The starting design is a 74-residue minibinder that lays two helices against an ArsC family reductase from Pseudomonadota, at a site made partly of helix and partly of loop.

Target sequence: MHILYGIKNCDAVKKARQWLNQNGIAYRFHDYRTDGLTLEQLSRLEAGLGWNAMLNRNSASWRQLDCEQQTGLTQEKALRLMLNTPTLIKRPLLDTGSKLILGFKADTYKAEL

Starting binder: NNMTLAEKLRKRGFLLRKKLYKITDEIKEKVAKDEKLSEIFEEEETKLKDKFNKFENEFEKFLQEVEKIEKALQ

Structure prediction before any mutation:
Amino acid sequence: MHILYGIKNCDAVKKARQWLNQNGIAYRFHDYRTDGLTLEQLSRLEAGLGWNAMLNRNSASWRQLDCEQQTGLTQEKALRLMLNTPTLIKRPLLDTGSKLILGFKADTYKAEL
Amino acid sequence: NNMTLAEKLRKRGFLLRKKLYKITDEIKEKVAKDEKLSEIFEEEETKLKDKFNKFENEFEKFLQEVEKIEKALQ
Repeated sequence: MHILYGIKNCDAVKKARQWLNQNGIAYRFHDYRTDGLTLEQLSRLEAGLGWNAMLNRNSASWRQLDCEQQTGLTQEKALRLMLNTPTLIKRPLLDTGSKLILGFKADTYKAEL
Repeated sequence: NNMTLAEKLRKRGFLLRKKLYKITDEIKEKVAKDEKLSEIFEEEETKLKDKFNKFENEFEKFLQEVEKIEKALQ
């Protein structure tokens, strides 16, 4: 069973869901905000992808961080930031059970799925 | 009390990003009523932000080495 993580109203998430539906791939959607996210769940995703790759530095939420929050990041600090503010996590994030895929590109999904 | 060299440089990098946001906001406002120019700027802004993010990652790696050197001098 595939799990697609994200935020429901994000354009990239909508495109990923549409692609998965059109290609007959079964998945469960997990909305970071409405379904929540535990440190355990986030840590598992981070172990597979790395916190640096997961941070959405192009987000408005990133822009709003002060100097101490935005600089000198460690794994622990990055996890706390993403847990407290899920919009800092890149989306969508597809868990196929065997691999984790950040973002949506149809070519990537076609190649990996 | 006194900031380390690494801390001083991190603050300067943060301020540079703030200036970048100010400039890109001004340009975005000036092109807001022209749909084509807005699309062009949005694409270029994204490219710039991505490059700046990569620079900041390398800058942080450098600052971590500076911290090691500063500790060794103590």

Along the binder's first helix, Arg10 rests against the target's Thr71 and Gly72, and Phe14 covers the target's Asp66, Cys67 and Gln70. Farther along, the binder gathers around the target's Arg63: Lys18 hydrogen-bonds to its backbone, Tyr21 lies against it, and Asp25 forms a salt bridge with it. From the second helix, Asp50 and Asn53 hydrogen-bond to the target's Asn58, and Asn53 also leans on the target's Arg57.

All the structures and binding effects here, however plausible, are computed and have not been measured. Each trial makes a mutation in the best design so far, called the parent, and is compared with it.

## Trial 1: K11E

Lys11, on the binder's first helix, only grazes the target's Cys67, and glutamate reverses its charge. The K11E form is predicted to grip the target more tightly, and it becomes the parent. Glu11 makes the same faint contact with Cys67, so the contacts do not explain the gain.

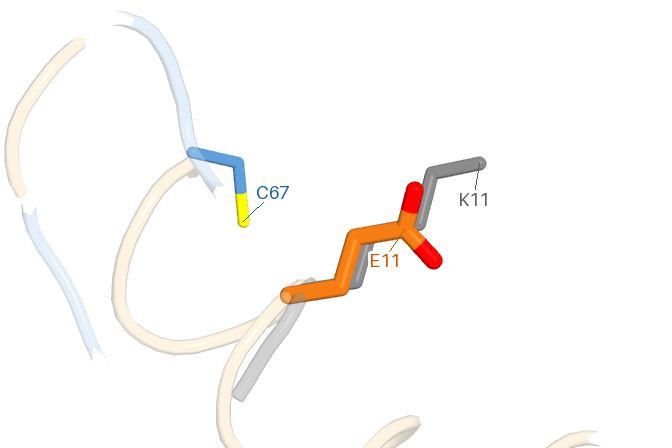
K11E beside the target's Cys67, with the old side chain in gray, the new one in orange and the target in blue. Here and below, any dashes link polar atoms that lie close in one sampled model; the discussion ignores those that don't recur across predictions.

## Trial 2: D50E

Asp50, on the binder's second helix, hydrogen-bonds to the target's Asn58. Glutamate keeps the charge and adds a methylene group. Carrying D50E, the binder is expected to bind less well than the parent, so Asp50 stays. Glu50 still makes the hydrogen bond, but its longer, more flexible side chain may cost more to hold in place.

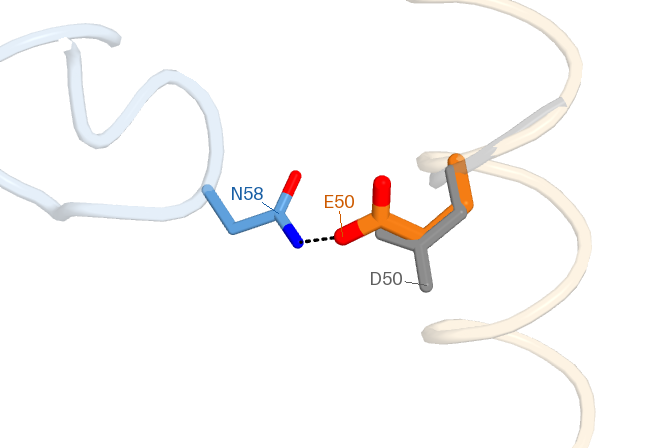
D50E next to the target's Asn58.

## Trial 3: Y21F

The binder's Tyr21 lies against the target's Arg63, and phenylalanine keeps its ring while dropping its hydroxyl. The mutation greatly weakens predicted affinity and is set aside. The variant has no reliable placement on the target. The hydroxyl seems to matter, although the parent's contacts do not show why.

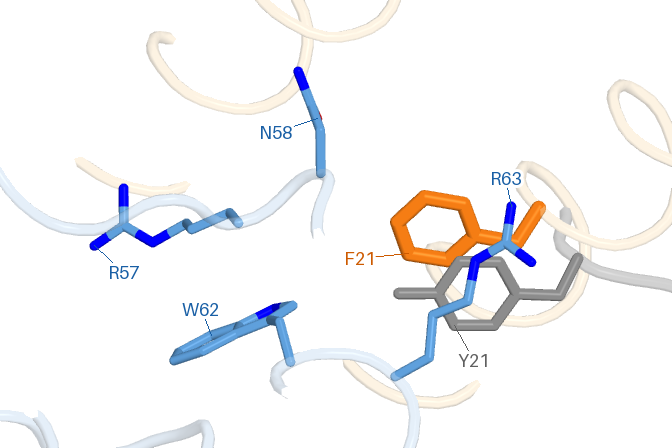
Y21F among the target's Arg57, Asn58, Trp62 and Arg63.

## Trial 4: K49L

Lys49, on the binder's second helix, rests against Asn58 in a target loop. Leucine replaces it with a branched, uncharged side chain. The K49L form is modelled as holding the target more tightly, and the mutation joins K11E in the parent. Leu49 sits against Asn58 too. Lysine's hydrocarbon stem may have been its useful part, and leucine offers similar nonpolar surface without a charge that needs to stay in water.

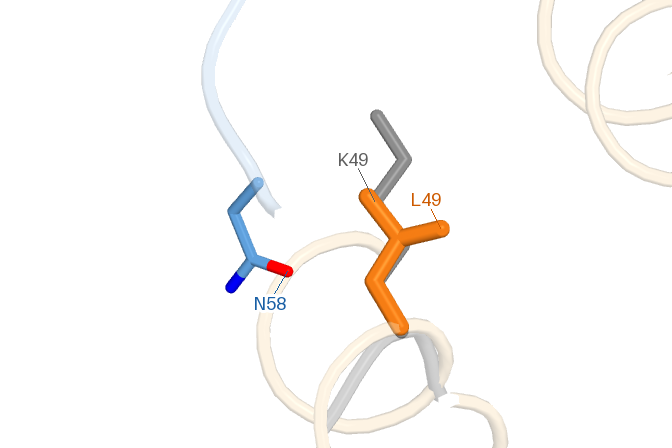
K49L alongside the target's Asn58.

## Trial 5: E26K

Glu26, on the binder's first helix, has no lasting contact with the target, and lysine flips its charge. With E26K, predicted binding is about unchanged, and the parent keeps Glu26. Lys26 finds no steady partner either, which probably explains why either charge is tolerated.

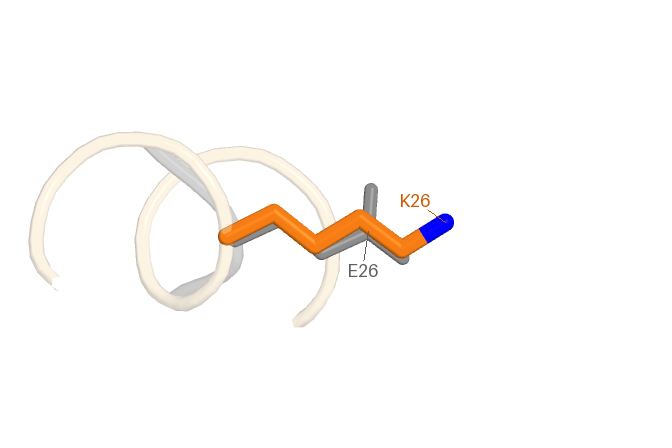
E26K, with no target residue near enough to draw.

## Trial 6: L49N

The binder's Leu49 lies against the target's Asn58. Asparagine is similar in size but polar. L49N sharply lowers predicted affinity, so leucine stays. No dependable bound arrangement emerges for the variant. An amide might look like a natural partner for Asn58, but the result suggests that nonpolar contact counts for more at this position.

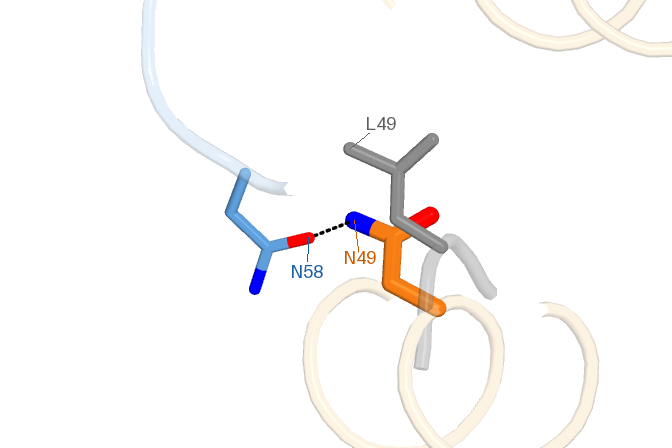
L49N near the target's Asn58.

## Trial 7: E60H

Glu60, on the binder's second helix, just brushes the target's Gly72. Histidine exchanges its negative charge for a mostly neutral ring. The E60H form is predicted to grip far less tightly and is dropped. His60 makes no persistent contact with the target, and the binder's Arg10 loses its contact with Gly72. Glu60 may therefore work indirectly, perhaps by helping to position the positively charged Arg10.

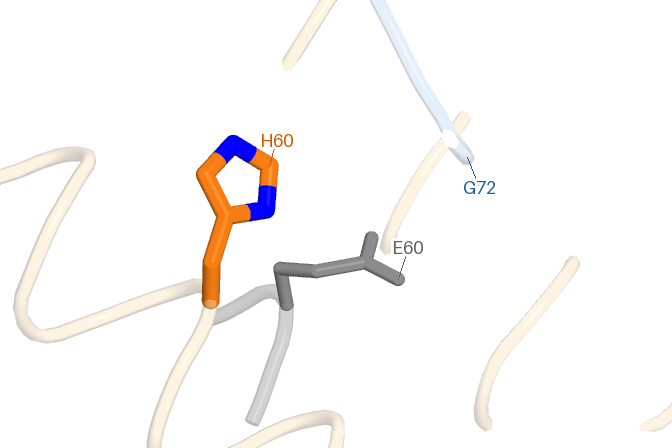
E60H and the target's Gly72.

## Trial 8: R10Y

The binder's Arg10 lies along the target's loop at Thr71 and Gly72. Tyrosine puts a rigid aromatic ring in place of this flexible, charged chain. Carrying R10Y, the binder is heavily impaired in computed binding, and Arg10 is retained.

Tyr10 touches the same loop residues. Elsewhere, the binder's Asn57 gains a hydrogen bond to the target's Asn52, while the binder's Lys28 comes close to the target's Arg63. Repulsion between those positive charges may contribute to the loss, as may the missing arginine charge at position 10.

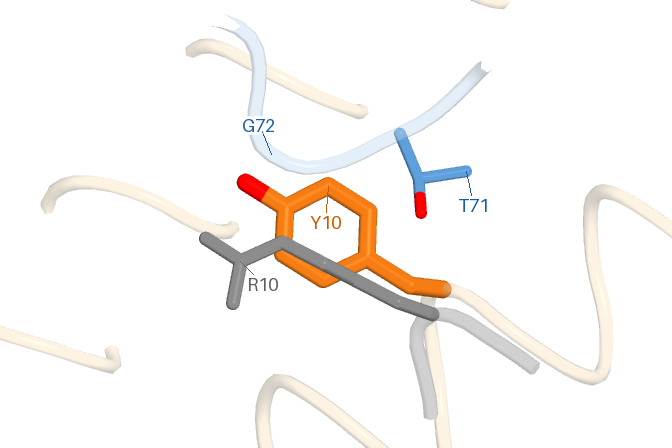
R10Y by the target's Thr71 and Gly72.

## Trial 9: Y21N

This mutation trades the binder's Tyr21, which flanks the target's Arg63, for a small amide. Y21N weakens expected affinity by a wide margin and is not kept. Asn21 still touches Arg63, and the binder's Glu56 gains a salt bridge to the target's Arg57, but the binder's Asn53 loses its hydrogen bond to the target's Asn58. A short side chain probably cannot stand in for the full tyrosine, and the effect appears to reach the other helix.

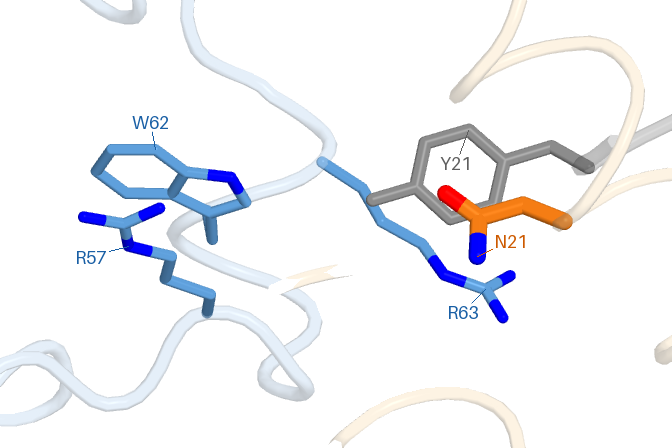
Y21N with the target's Arg57, Trp62 and Arg63.

## Trial 10: N53Y

The binder's Asn53 leans on the target's Arg57 and hydrogen-bonds to the neighboring Asn58. Tyrosine is considerably bulkier. The N53Y form is computed to hold the target much more loosely, so Asn53 remains. Where the variant would sit is uncertain. A likely reading is that the ring both crowds the target loop and removes the amide that bonded to it.

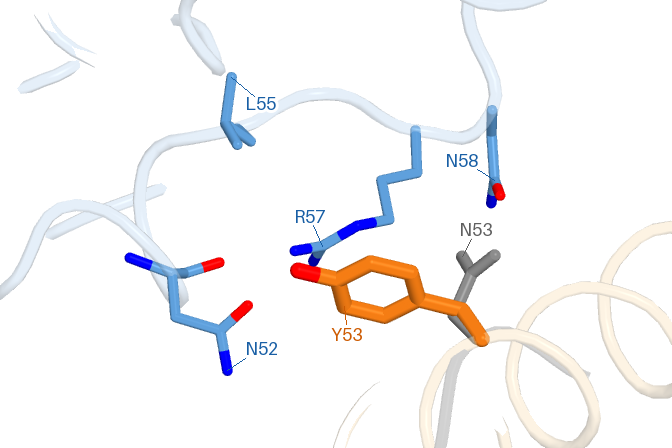
N53Y laid onto the parent's pose, with the target's Asn52, Leu55, Arg57 and Asn58.

## Trial 11: R17A

In the parent, Arg17 on the first helix rests against the target's Trp62. Alanine cuts it back to a methyl group. With R17A, predicted binding falls far below the parent's, and the mutation is discarded. The variant cannot be placed with confidence. Arginine often pairs well with tryptophan, setting a flat, positive group against an electron-rich ring, and losing such a contact could account for the drop.

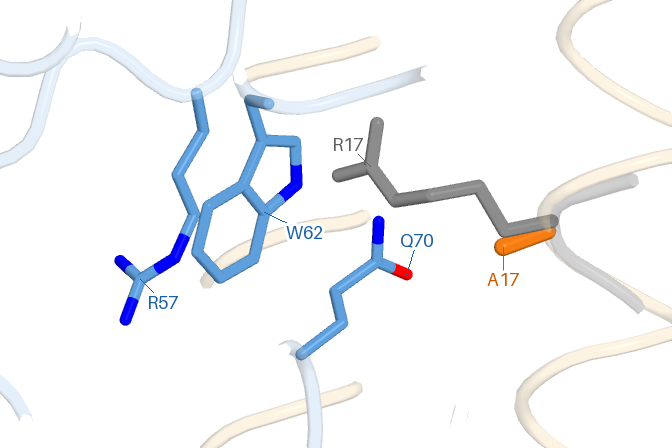
R17A amid the target's Arg57, Trp62 and Gln70.

## Trial 12: E11K

The binder's Glu11 now sits against the target's Cys67, and this mutation restores the starting lysine. E11K leaves predicted affinity about as it is, so the parent keeps Glu11. Lys11 makes the same contact with Cys67. The advantage of glutamate in the first trial does not show up in this Leu49 background, which casts doubt on any strong charge preference here.

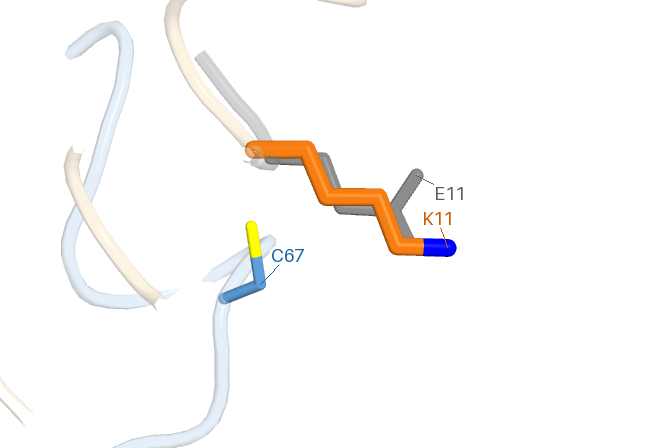
E11K next to the target's Cys67.

## Trial 13: Y21D

The binder's Tyr21 lies beside the target's positively charged Arg63, and aspartate puts a negative charge there. The Y21D form is expected to grip far less tightly, and the parent stands.

Asp21 touches Arg63 and forms a salt bridge with it. The target's Arg57 gains a backbone hydrogen bond from the binder's Arg17 and a salt bridge with the binder's Glu56, while the binder's Asp50 loses its bond to the target's Asn58. Exposed charge pairs compete with water, and these apparently do not make up for the tyrosine and the lost hydrogen bond.

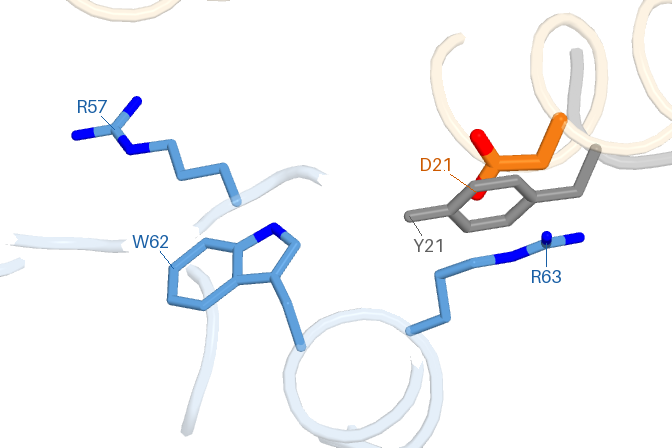
Y21D among the target's Arg57, Trp62 and Arg63.

## Trial 14: R17M

Methionine replaces the binder's Arg17, the partner of the target's Trp62, with a side chain that is fairly long but neutral. Carrying R17M, the binder is predicted to bind much more poorly, so Arg17 stays. No trustworthy bound structure results. Taken with R17A, this suggests that nonpolar reach is not enough and that arginine's charged guanidinium tip matters.

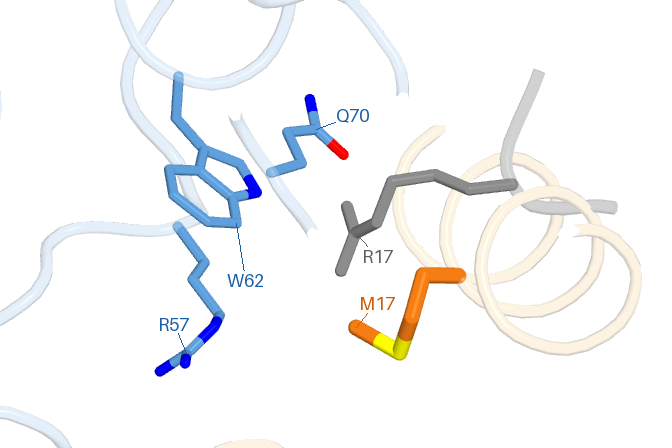
R17M near the target's Arg57, Trp62 and Gln70.

## Trial 15: Y21F

The binder's Tyr21, still against the target's Arg63, again loses its hydroxyl, this time in a parent with Leu49. The mutation cuts modelled affinity steeply and is left behind.

Phe21 keeps the contact with Arg63. The binder's Arg17 gains a hydrogen bond to the backbone of the target's Arg57, and the binder's Glu56 forms a salt bridge with that same residue. These contacts do not explain the loss. Since phenylalanine, asparagine and aspartate all fall short, the position seems to need ring and hydroxyl together.

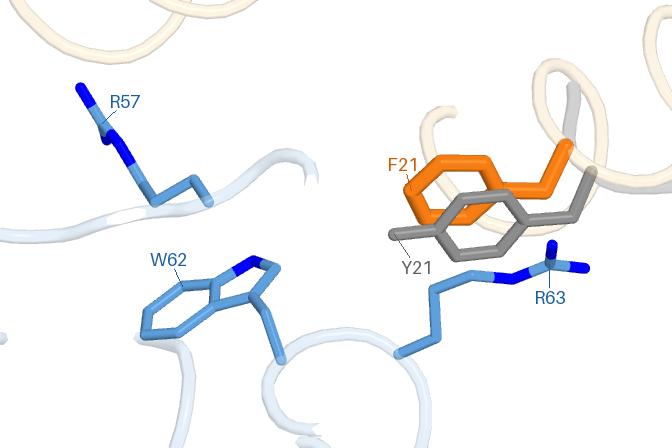
Y21F beside the target's Arg57, Trp62 and Arg63.

## Trial 16: L49Q

The binder's Leu49 rests on the target's Asn58, and glutamine offers a longer side chain with a polar end. The L49Q form is predicted to hold the target far less firmly, so Leu49 is kept.

Gln49 has no stable contact with the target, and the binder's Asp50 and Asn53 both lose their hydrogen bonds to Asn58. The binder's Tyr21 gains one to the backbone of the target's Arg57. Leucine may help seat the second helix so that its polar neighbors can reach Asn58.

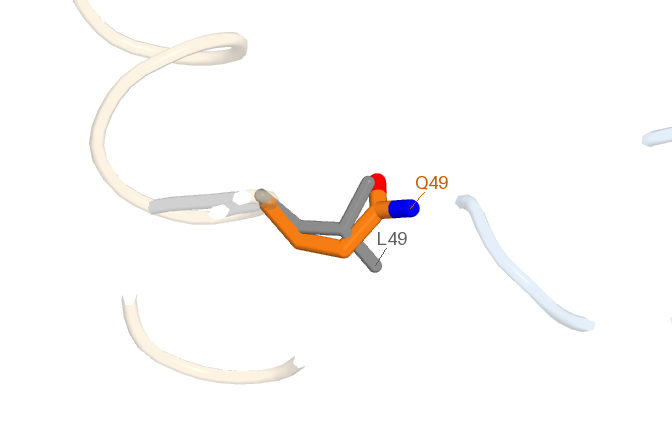
L49Q with the parent laid onto the new pose and no target residue close enough to draw.

## Trial 17: L63V

Leu63, on the binder's second helix, makes no sustained contact with the target. Valine is smaller and also nonpolar. Carrying L63V, the binder improves in predicted binding and becomes the new parent. Val63 has no regular target partner either, so direct contacts offer no explanation. A change in how the binder's helices fit together is one possibility.

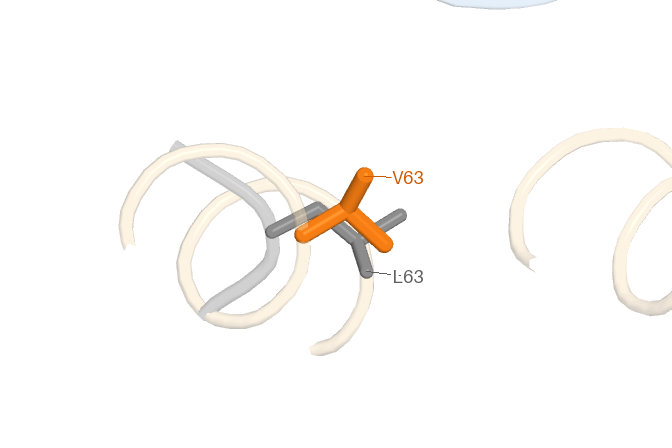
L63V, with no target residue within drawing range.

## Trial 18: F14V

The binder's Phe14 spreads across the target's Asp66, Cys67 and Gln70. Valine keeps the position nonpolar but has a shorter reach. F14V greatly reduces expected affinity and is not carried forward. The variant's position on the target is unresolved. The broad ring probably spans this patch in a way that a compact side chain cannot.

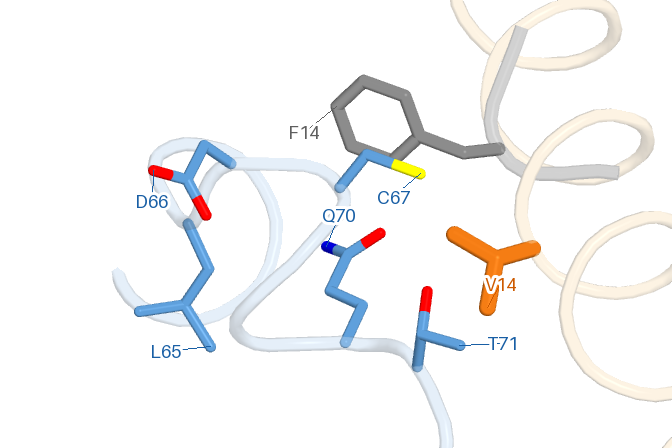
F14V with the target's Leu65, Asp66, Cys67, Gln70 and Thr71.

## Trial 19: L49A

Alanine shortens the binder's Leu49, which lies against the target's Asn58, without adding polarity. The L49A form is computed to grip much less tightly, and leucine stays.

Ala49 only skims Asn58, and the binder's Asp50 and Asn53 lose their hydrogen bonds to it. The binder's Arg17 leaves the target's Trp62 and settles against the target's Arg57, bringing like charges together, while the binder's Tyr21 bonds to the Arg57 backbone. Together with the amide variants, this suggests that position 49 needs bulk as well as nonpolar character.

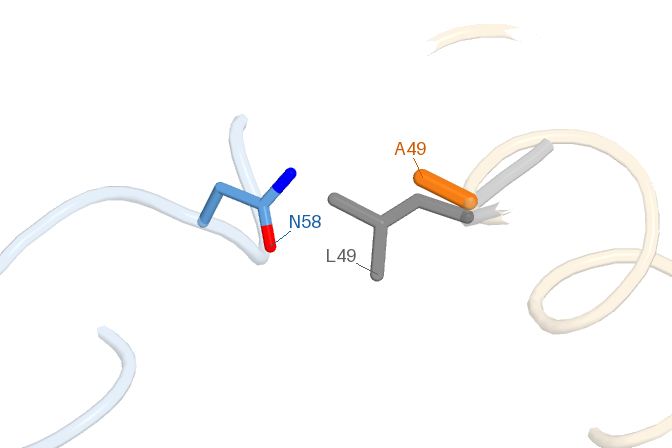
L49A near the target's Asn58, with the parent laid onto the new pose.

## What this target wants

The best design carries K11E/K49L/L63V. It is predicted to bind far better than the starting design, and its interface is modelled with confidence.

Final binder: NNMTLAEKLRERGFLLRKKLYKITDEIKEKVAKDEKLSEIFEEEETKLLDKFNKFENEFEKFVQEVEKIEKALQ

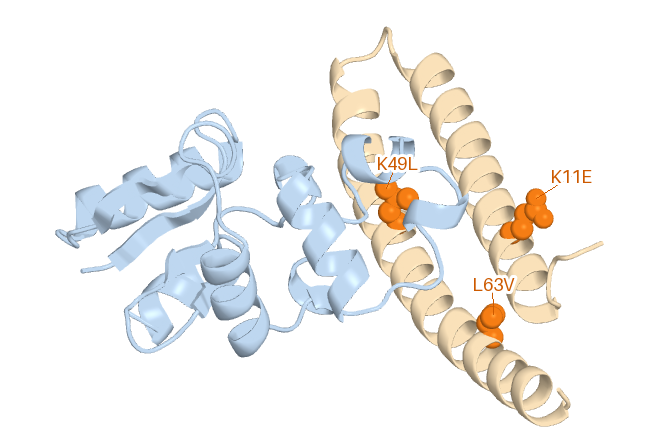
The whole final complex, with the target in pale blue, the binder in pale orange and the K11E/K49L/L63V side chains as orange spheres.

On the binder's first helix, the predictions favor large side chains with specific chemistry: arginine at 10 against the target's Thr71 and Gly72, a broad aromatic ring at 14 over the target's Asp66, Cys67 and Gln70, arginine at 17 on the target's Trp62, and tyrosine at 21 against the target's Arg63. The binder's Lys18 and Asp25 also engage Arg63, though no trial tests them.

On the second helix, the predictions favor a bulky nonpolar leucine at 49 beside short polar side chains, Asp50 and Asn53, all meeting the target's Asn58. The binder's Asn57, also untested, hydrogen-bonds to the target's Arg57. Glutamate at 60 and valine at 63 are preferred despite little or no direct contact, while charge seems unimportant at 26 and the case for glutamate at 11 is mixed.

The predictions argue against shrinking the side chains at 14, 17, 21 or 49, putting an amide at 49, enlarging those at 50 or 53, removing the charges at 10, 17 or 60, or taking the hydroxyl from Tyr21. An added salt bridge or hydrogen bond is no guarantee of better predicted binding, and the favored designs keep the fit around the target's Asn58, Trp62 and Arg63 intact.